A minibinder for a PDZ domain of Drosophila InaD

A PDZ domain presents a shallow groove between a strand and a helix, where polar backbone groups lie beside nonpolar side chains. Anything that binds there has to displace water from both, replacing the hydrogen bonds it breaks while fitting the shape of the surface. The target here was a PDZ domain of the inactivation-no-after-potential D protein (InaD) from Drosophila melanogaster, and the binder was an 81-residue miniprotein. All structures and changes in binding were computed, and none was measured in the lab.

Target sequence: NVDLMKKAGKELGLSLSPNEIGCTIADLIQGQYPEIDSKLQRGDIITKFNGDALEGLPFQVCYALFKGANGKVSMEVTRPK

Starting binder sequence: SNYVEILFAFRRIDGTGILTLGPGLVSASELDELISDTKDMLEEFKNSEASKKDPAGLRATIISTIEDMLADLRAARRKLN

This is the structural model for those sequences.
């Protein structure tokens, strides 16, 4: 799990590829949040975001969930292989 | 400079998509590609069988979300004229 406090105007620094399993991290920008920098890497799959399962969700729903998040953020993540 | 900061974008890659949760600096040519990809995604969604059936009642909301993203990208593109 990854937990952080997201501030308005300071984005997560993630590029995500939604798929049947969840949102795979396609790229990330270091320096935004140390919780992300220390725990996440390219290829990790975010399976839940603030309690919402991401598997199979349409891109637009994922966009709305991530865009609307401020304050407490909790992500469940799995690392393939 | 020939770059502008964006916060959210969708980019189509090889039949899939990538959702970017900024910050990101993009060039005018990258913005042109992002605008084109977003327009294509909107048209594909409007024309899909699933969206026309609208089983969850979210079609209008999803279209508005994509149109807002497109407007943000176009506004950013204008800063580089």
């Amino acid at each position: 799990n990854v937990d952080l406090m997201k501030k308005a105007g300071k984005e997560l620094g993630l590029s995500l590829s939604p798929n049947e399993i969840g949102c795979t991290i396609a790229d990330l920008i270091q320096g935004q949040y140390p919780e992300i920098d220390s725990k996440l890497q390219r290829g990790d799959i975010i399976t839940k975001f603030n309690g919402d399962a991401l598997e199979g969700l349409p891109f637009q729903v994922c966009y709305a969930l991530f865009k609307g998040a401020n304050g407490k953020v909790s992500m469940e993540v799995t690392r393939p292989k | 400079s020939n770059y502008v900061e964006i916060l959210f974008a969708f980019r189509r890659i090889d039949g899939t998509g990538i959702l970017t949760l900024g910050p990101g600096l993009v060039s005018a040519s990258e913005l042109d590609e992002l605008i084109s990809d977003t327009k294509d995604m909107l048209e594909e969604f409007k024309n899909s069988e699933a969206s026309k059936k609208d089983p969850a009642g979210l079609r209008a909301t999803i279209i508005s979300t994509i149109e807002d993203m497109l407007a943000d990208l176009r506004a950013a593109r204008r800063k580089l004229n």

Each variant was made from the current lead and compared with it. The starting design was the first lead, and because it could not be placed reliably on the target, its contacts were unknown.

The first variant changed L to V at position 19, in the binder's third strand. The mutation was predicted to weaken binding and was not kept. The variant had no dependable placement either, so contacts could not explain the result. Valine generally suits strands, but it has a shorter reach than leucine, which may have mattered here.

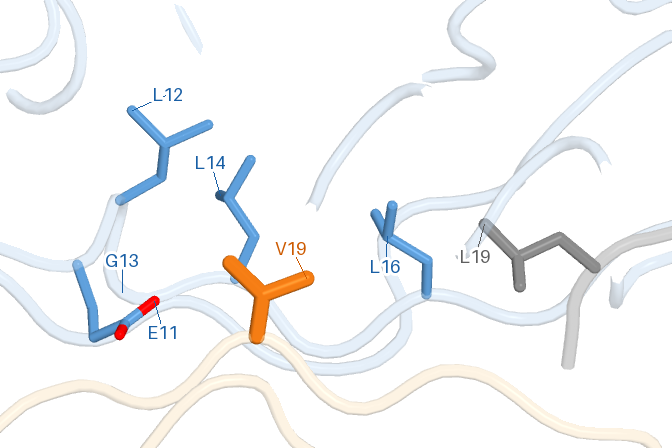
L to V at position 19, with the old binder laid onto the new pose, the old side chain in gray, the new one in orange and target E11, L12, G13, L14 and L16 in blue. These views use one predicted model apiece and draw its polar contacts as dashes; some don't hold up in repeat predictions, and the text doesn't count them.

Another variant combined F to Q at position 8, in the second strand, with L to K at position 21, in the third. Neither old residue had known contacts. This was a poorer predicted binder than the start, and its position on the target remained uncertain. Both mutations traded nonpolar side chains for polar ones, but their effects could not be separated.

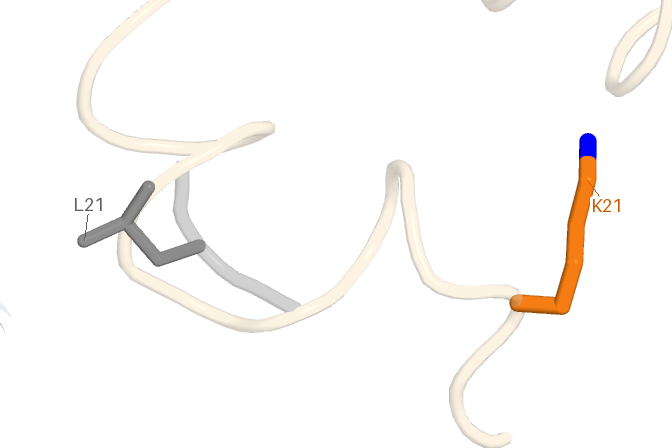
L to K at position 21, with the old binder laid onto the new pose and no target residue near enough to be drawn.

Next came F to A at position 8 alone, again with no known contacts for the phenylalanine. The modelled interaction got stronger, and this variant became the current lead. The binder now had a defined placement, with its A8 against target Y63 and its third strand paired with a target strand. The large ring may have obstructed that approach where a methyl group did not. Glutamine, tried only alongside a second mutation, offered no clean comparison.

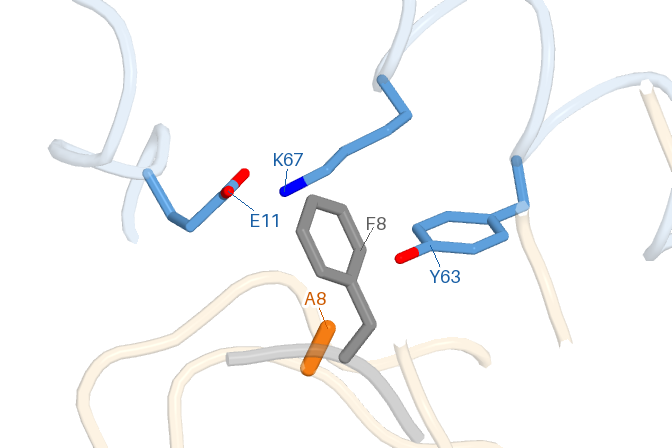
F to A at position 8, with target E11, Y63 and K67.

On this lead, T to Y at position 65 altered a third-helix residue that lay against target Y63 and K67. The mutation was predicted to be strongly deleterious and was dropped. The binder no longer had a reliable placement, which suggested that this particular lead could not accommodate the larger side chain beside the target helix.

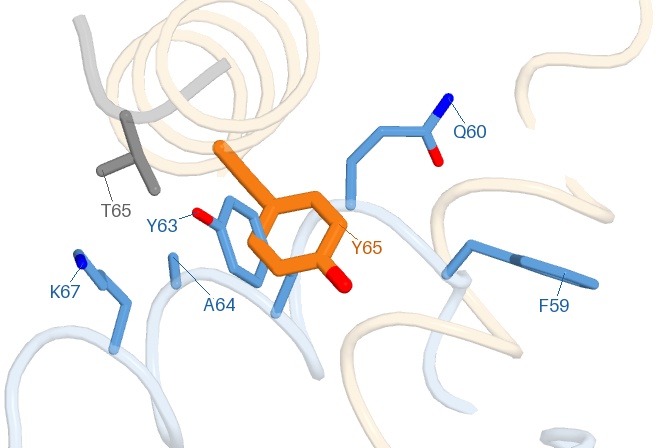
T to Y at position 65, with the variant laid onto the earlier pose beside target F59, Q60, Y63, A64 and K67.

The neighboring binder residue, which touched target Q60 and Y63, was changed from I to W at position 66. The modelled interaction got much weaker. No trustworthy contacts remained to inspect, but the indole may have been too bulky for the space isoleucine filled between the two helices.

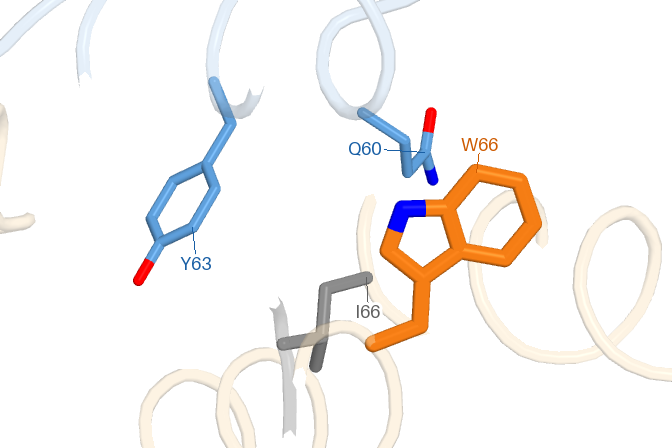
I to W at position 66, with target Q60 and Y63.

In the current lead, binder L19 made a backbone hydrogen bond with the backbone of target L16 and rested against target Y63. Changing L to G at position 19 was predicted to weaken binding greatly, and the complex became ill defined. Glycine can form the same backbone bond, so the likelier causes were the loss of nonpolar packing and added flexibility in the strand.

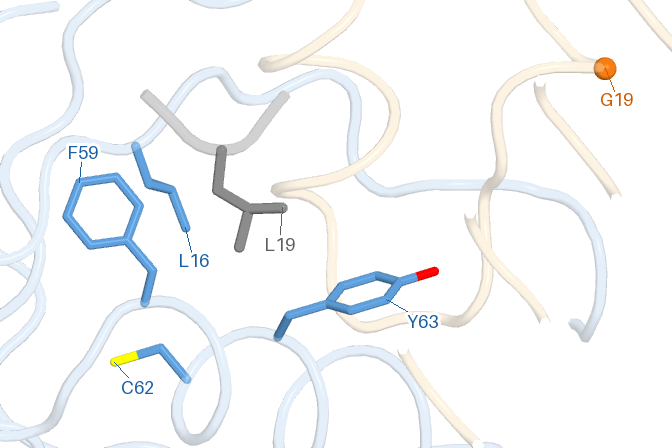
L to G at position 19, with the variant laid onto the earlier pose beside target L16, F59, C62 and Y63.

One variant paired L to M at position 7 with I to L at position 62. Binder L7, in a loop, touched target E11, while binder I62, in the third helix, met target Q60 and V61. The result was a far poorer predicted binder with no settled placement. Both mutations preserved nonpolar character, so side-chain shape may have been at fault, but neither could be singled out.

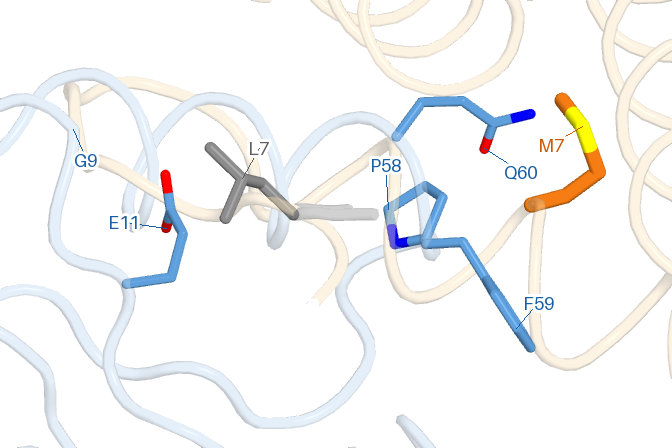
L to M at position 7, with the variant laid onto the earlier pose beside target G9, E11, P58, F59 and Q60.

Further along the third helix, M to Y at position 69 replaced a side chain that leaned on target Y63. Predicted binding fell sharply, and the variant could not be positioned with confidence. A flexible methionine can bend around a neighboring ring in a way that a rigid tyrosine perhaps could not.

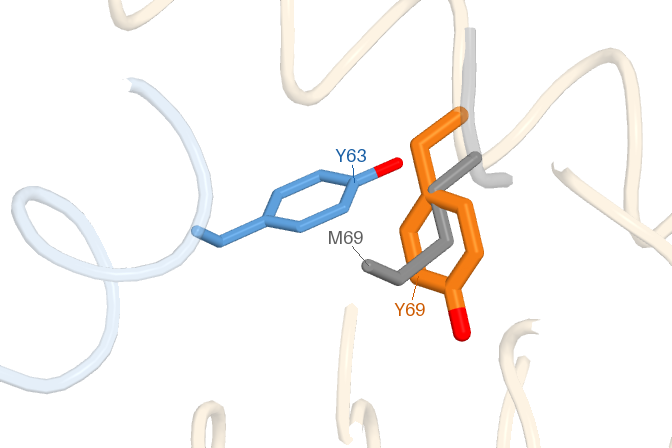
M to Y at position 69, with the variant laid onto the earlier pose beside target Y63.

In the second strand, binder F10 sat against target F59, Q60 and Y63. The mutation F to R at position 10 was predicted to be highly deleterious. The arginine's contacts could not be established, but exchanging a ring for a charge probably removed aromatic packing and added a cost for shedding water.

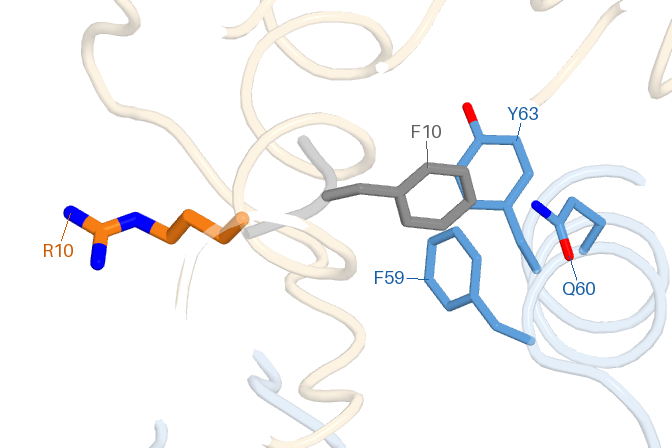
F to R at position 10, with target F59, Q60 and Y63.

L to K at position 19 altered the leucine that bonded to target L16 and touched target Y63. The modelled interaction became far weaker, leaving no dependable arrangement of the two chains. Lysine has a long hydrocarbon stem, but its charged tip was probably ill suited to these nonpolar surroundings.

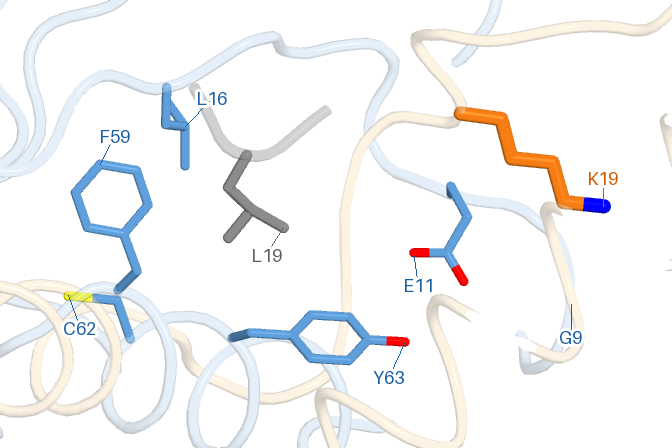
L to K at position 19, with the variant laid onto the earlier pose beside target residues including L16, F59, C62 and Y63.

The same leucine, with the same contacts, was then changed from L to Y at position 19. This variant was a much poorer predicted binder, and its placement was uncertain. Tyrosine offers ample nonpolar surface, so its size, flat shape or hydroxyl may have been the difficulty.

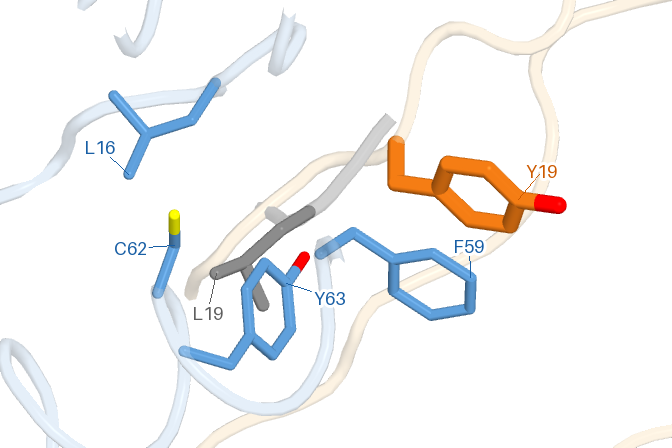
L to Y at position 19, with target L16, F59, C62 and Y63.

T to Q at position 20 replaced the adjacent strand residue, which formed a hydrogen bond to target S15. The mutation was predicted to weaken binding severely, and no reliable contacts could be assigned. Threonine favors strands and holds its hydroxyl close to the backbone, and the longer, more mobile glutamine may have lost both advantages. The current lead still differed from the start only by A8.

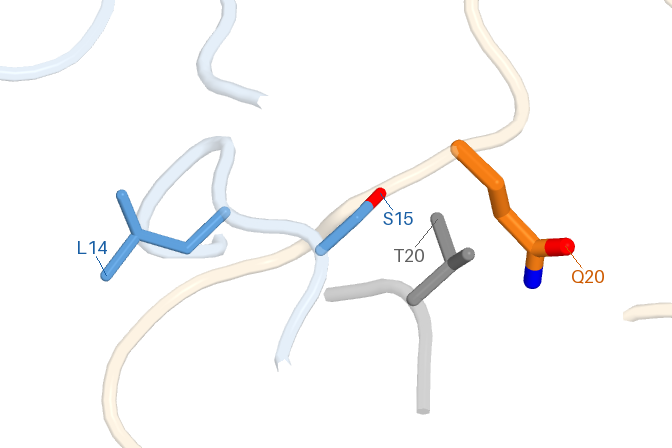
T to Q at position 20, with the variant laid onto the earlier pose beside target L14 and S15.

I to T at position 62 changed the helix residue lying against target Q60 and V61. The modelled interaction got much stronger, and the variant became the current lead. T62 kept both neighbors, while binder F45 gained contact with target P58 and V61, and binder L58 with target V61. Binder A8 left target Y63, and a backbone hydrogen bond between binder G22 and target G13 disappeared. Threonine retains isoleucine's branching near the backbone but is smaller and more polar, which may have let the binder's helices settle closer to this end of the target helix.

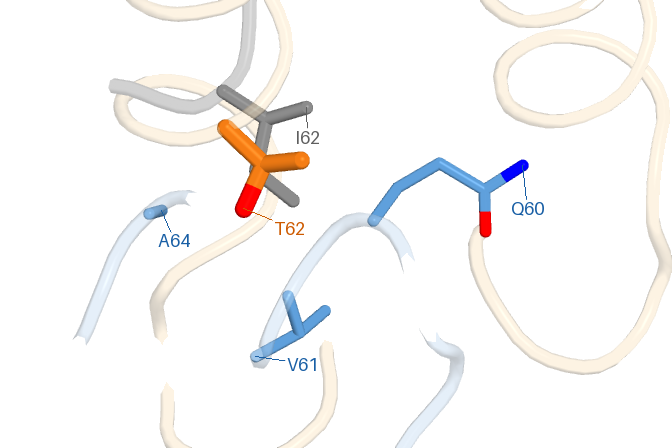
I to T at position 62, with target Q60, V61 and A64.

With A8 and T62 in place, D to V at position 54 changed a loop residue that had no consistent contact with the target. This was predicted to be beneficial and was carried forward into the current lead. V54 lay against target P58 and V61. A small nonpolar side chain probably covered this patch more readily than aspartate, whose charge favors staying in water.

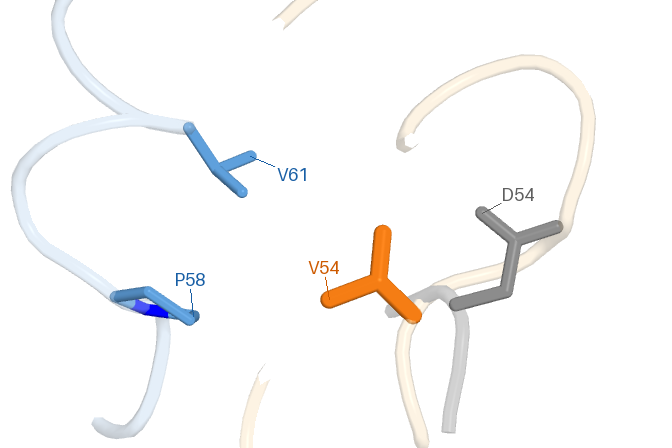
D to V at position 54, with target P58 and V61.

F to L at position 10 removed the ring that still met target F59, Q60 and Y63. The variant was a far poorer predicted binder. L10 only grazed target Y63, and the losses spread: binder L19 parted from target F66, binder T20 lost its hydrogen bond to target S15, and binder P23 left target I29. Taken with the arginine result, this suggested that nonpolar character alone was insufficient, and that the ring's reach and flat face helped seat the binder's sheet.

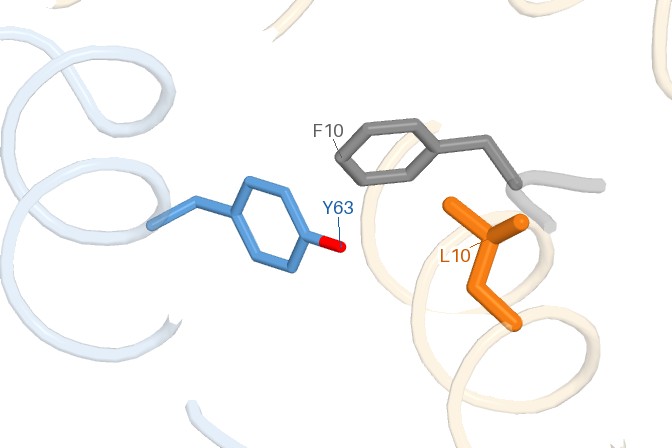
F to L at position 10, with the old binder laid onto the new pose beside target Y63.

L to V at position 19 was then made in the current lead, where the leucine touched target F59, Y63 and F66 and kept its backbone bond to target L16. The modelled interaction got much weaker. V19 preserved that bond and the contacts with target F59 and Y63, but did not reach F66. Pairing the strands therefore seemed insufficient without a side chain long enough to fill the aromatic pocket.

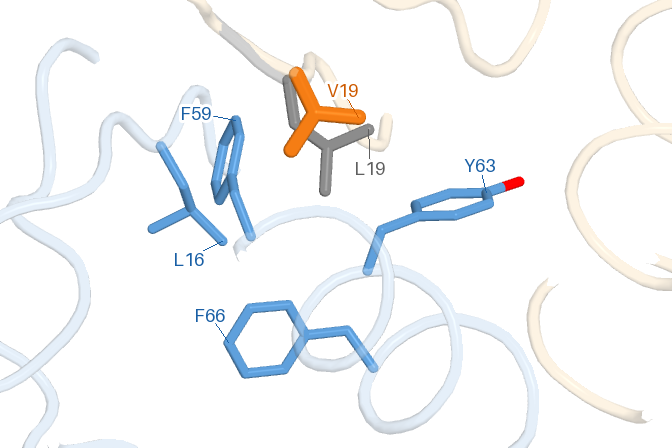
L to V at position 19, with target L16, F59, Y63 and F66.

T to Y at position 62 replaced a threonine that by now touched target Q60, V61 and A64. The mutation was predicted to be strongly deleterious. Y62 kept target V61 and A64 but lost Q60. Binder V54 came away from target P58 and V61, and binder L58 from V61, although binder L7 gained contact with target E11. The large ring probably propped the helices apart, consistent with the small threonine faring best here.

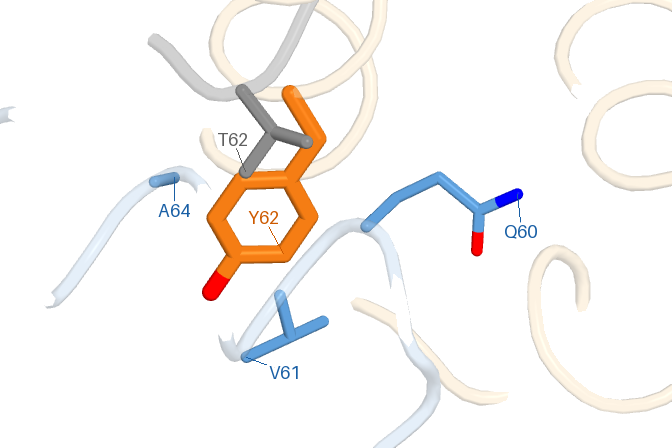
T to Y at position 62, with target Q60, V61 and A64.

L to Q at position 19 put an amide in place of the leucine that paired with target L16 and sat among target F59, Y63 and F66. This was predicted to weaken binding greatly. Q19 made no lasting contact, and the binder shifted. Its F10 left target F59, its T20 lost the bond to target S15, and its L21 lost a backbone bond to target G13, while its L58 picked up target L65. Burying an amide without hydrogen-bond partners was probably too costly.

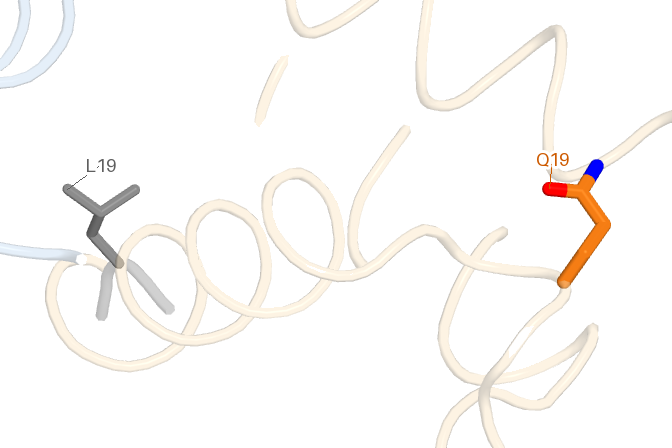
L to Q at position 19, with the old binder laid onto the new pose and no target residue near enough to be drawn.

G to M at position 17 was combined with T to Y at position 65. Binder G17, in the third strand, only brushed target L16, S17, P18 and F59, while binder T65 lay against target Y63, A64 and K67. The pair was predicted to strengthen binding, and both were kept. M17 rested on target P18 and F59, and Y65 retained the threonine's neighbors while extending to target G68. Both plausibly buried more surface, but neither could be credited alone. Y65 had been strongly deleterious in the earlier prediction, so either T62 and V54 had changed its setting, or M17 compensated for it.

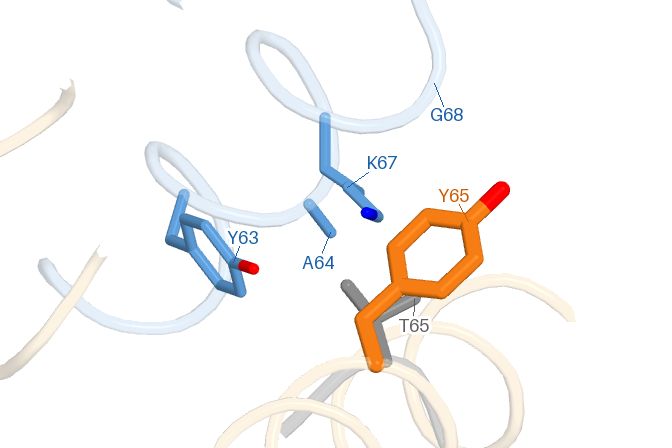
T to Y at position 65, with target Y63, A64, K67 and G68.

This variant was the best overall, a far better predicted binder than the start, with a confidently modelled interface. It carried F to A at position 8, G to M at position 17, D to V at position 54, I to T at position 62 and T to Y at position 65.

Final binder sequence: SNYVEILAAFRRIDGTMILTLGPGLVSASELDELISDTKDMLEEFKNSEASKKVPAGLRATTISYIEDMLADLRAARRKLN

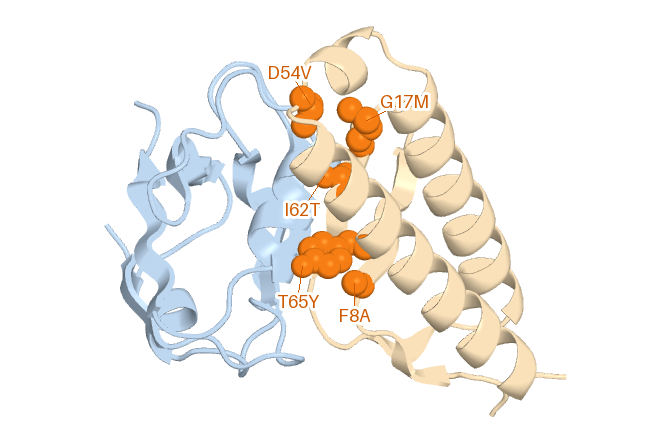
The whole final complex, with the target in pale blue, the binder in pale orange and the side chains that differ from the start as orange spheres.

The predictions favored a binder that paired a strand with the target's strand and covered the aromatic face of the target helix. Binder L19 and L21 made backbone bonds to target L16 and to target G13 and L14, respectively, and both touched target Y63 and F66. Between them, the short, polar T20 bonded to target S15. Leucine was preferred at position 19 over every smaller, aromatic, polar or charged replacement tried, and phenylalanine at position 10, against target F59 and Y63, over leucine or arginine.

Around that core, the predictions favored small side chains at binder positions 8 and 62, isoleucine at 66 and methionine at 69 against target Y63, and nonpolar cover for the target's P58 and V61 patch from binder F45, V54 and L58. Binder M17 and Y65 were supported only as a pair in the later background. The changes to avoid were polar or charged groups facing the target's aromatic residues, shorter side chains at binder positions 10 and 19, glutamine at 20, and bulky rings at 8, 62, 66 and 69.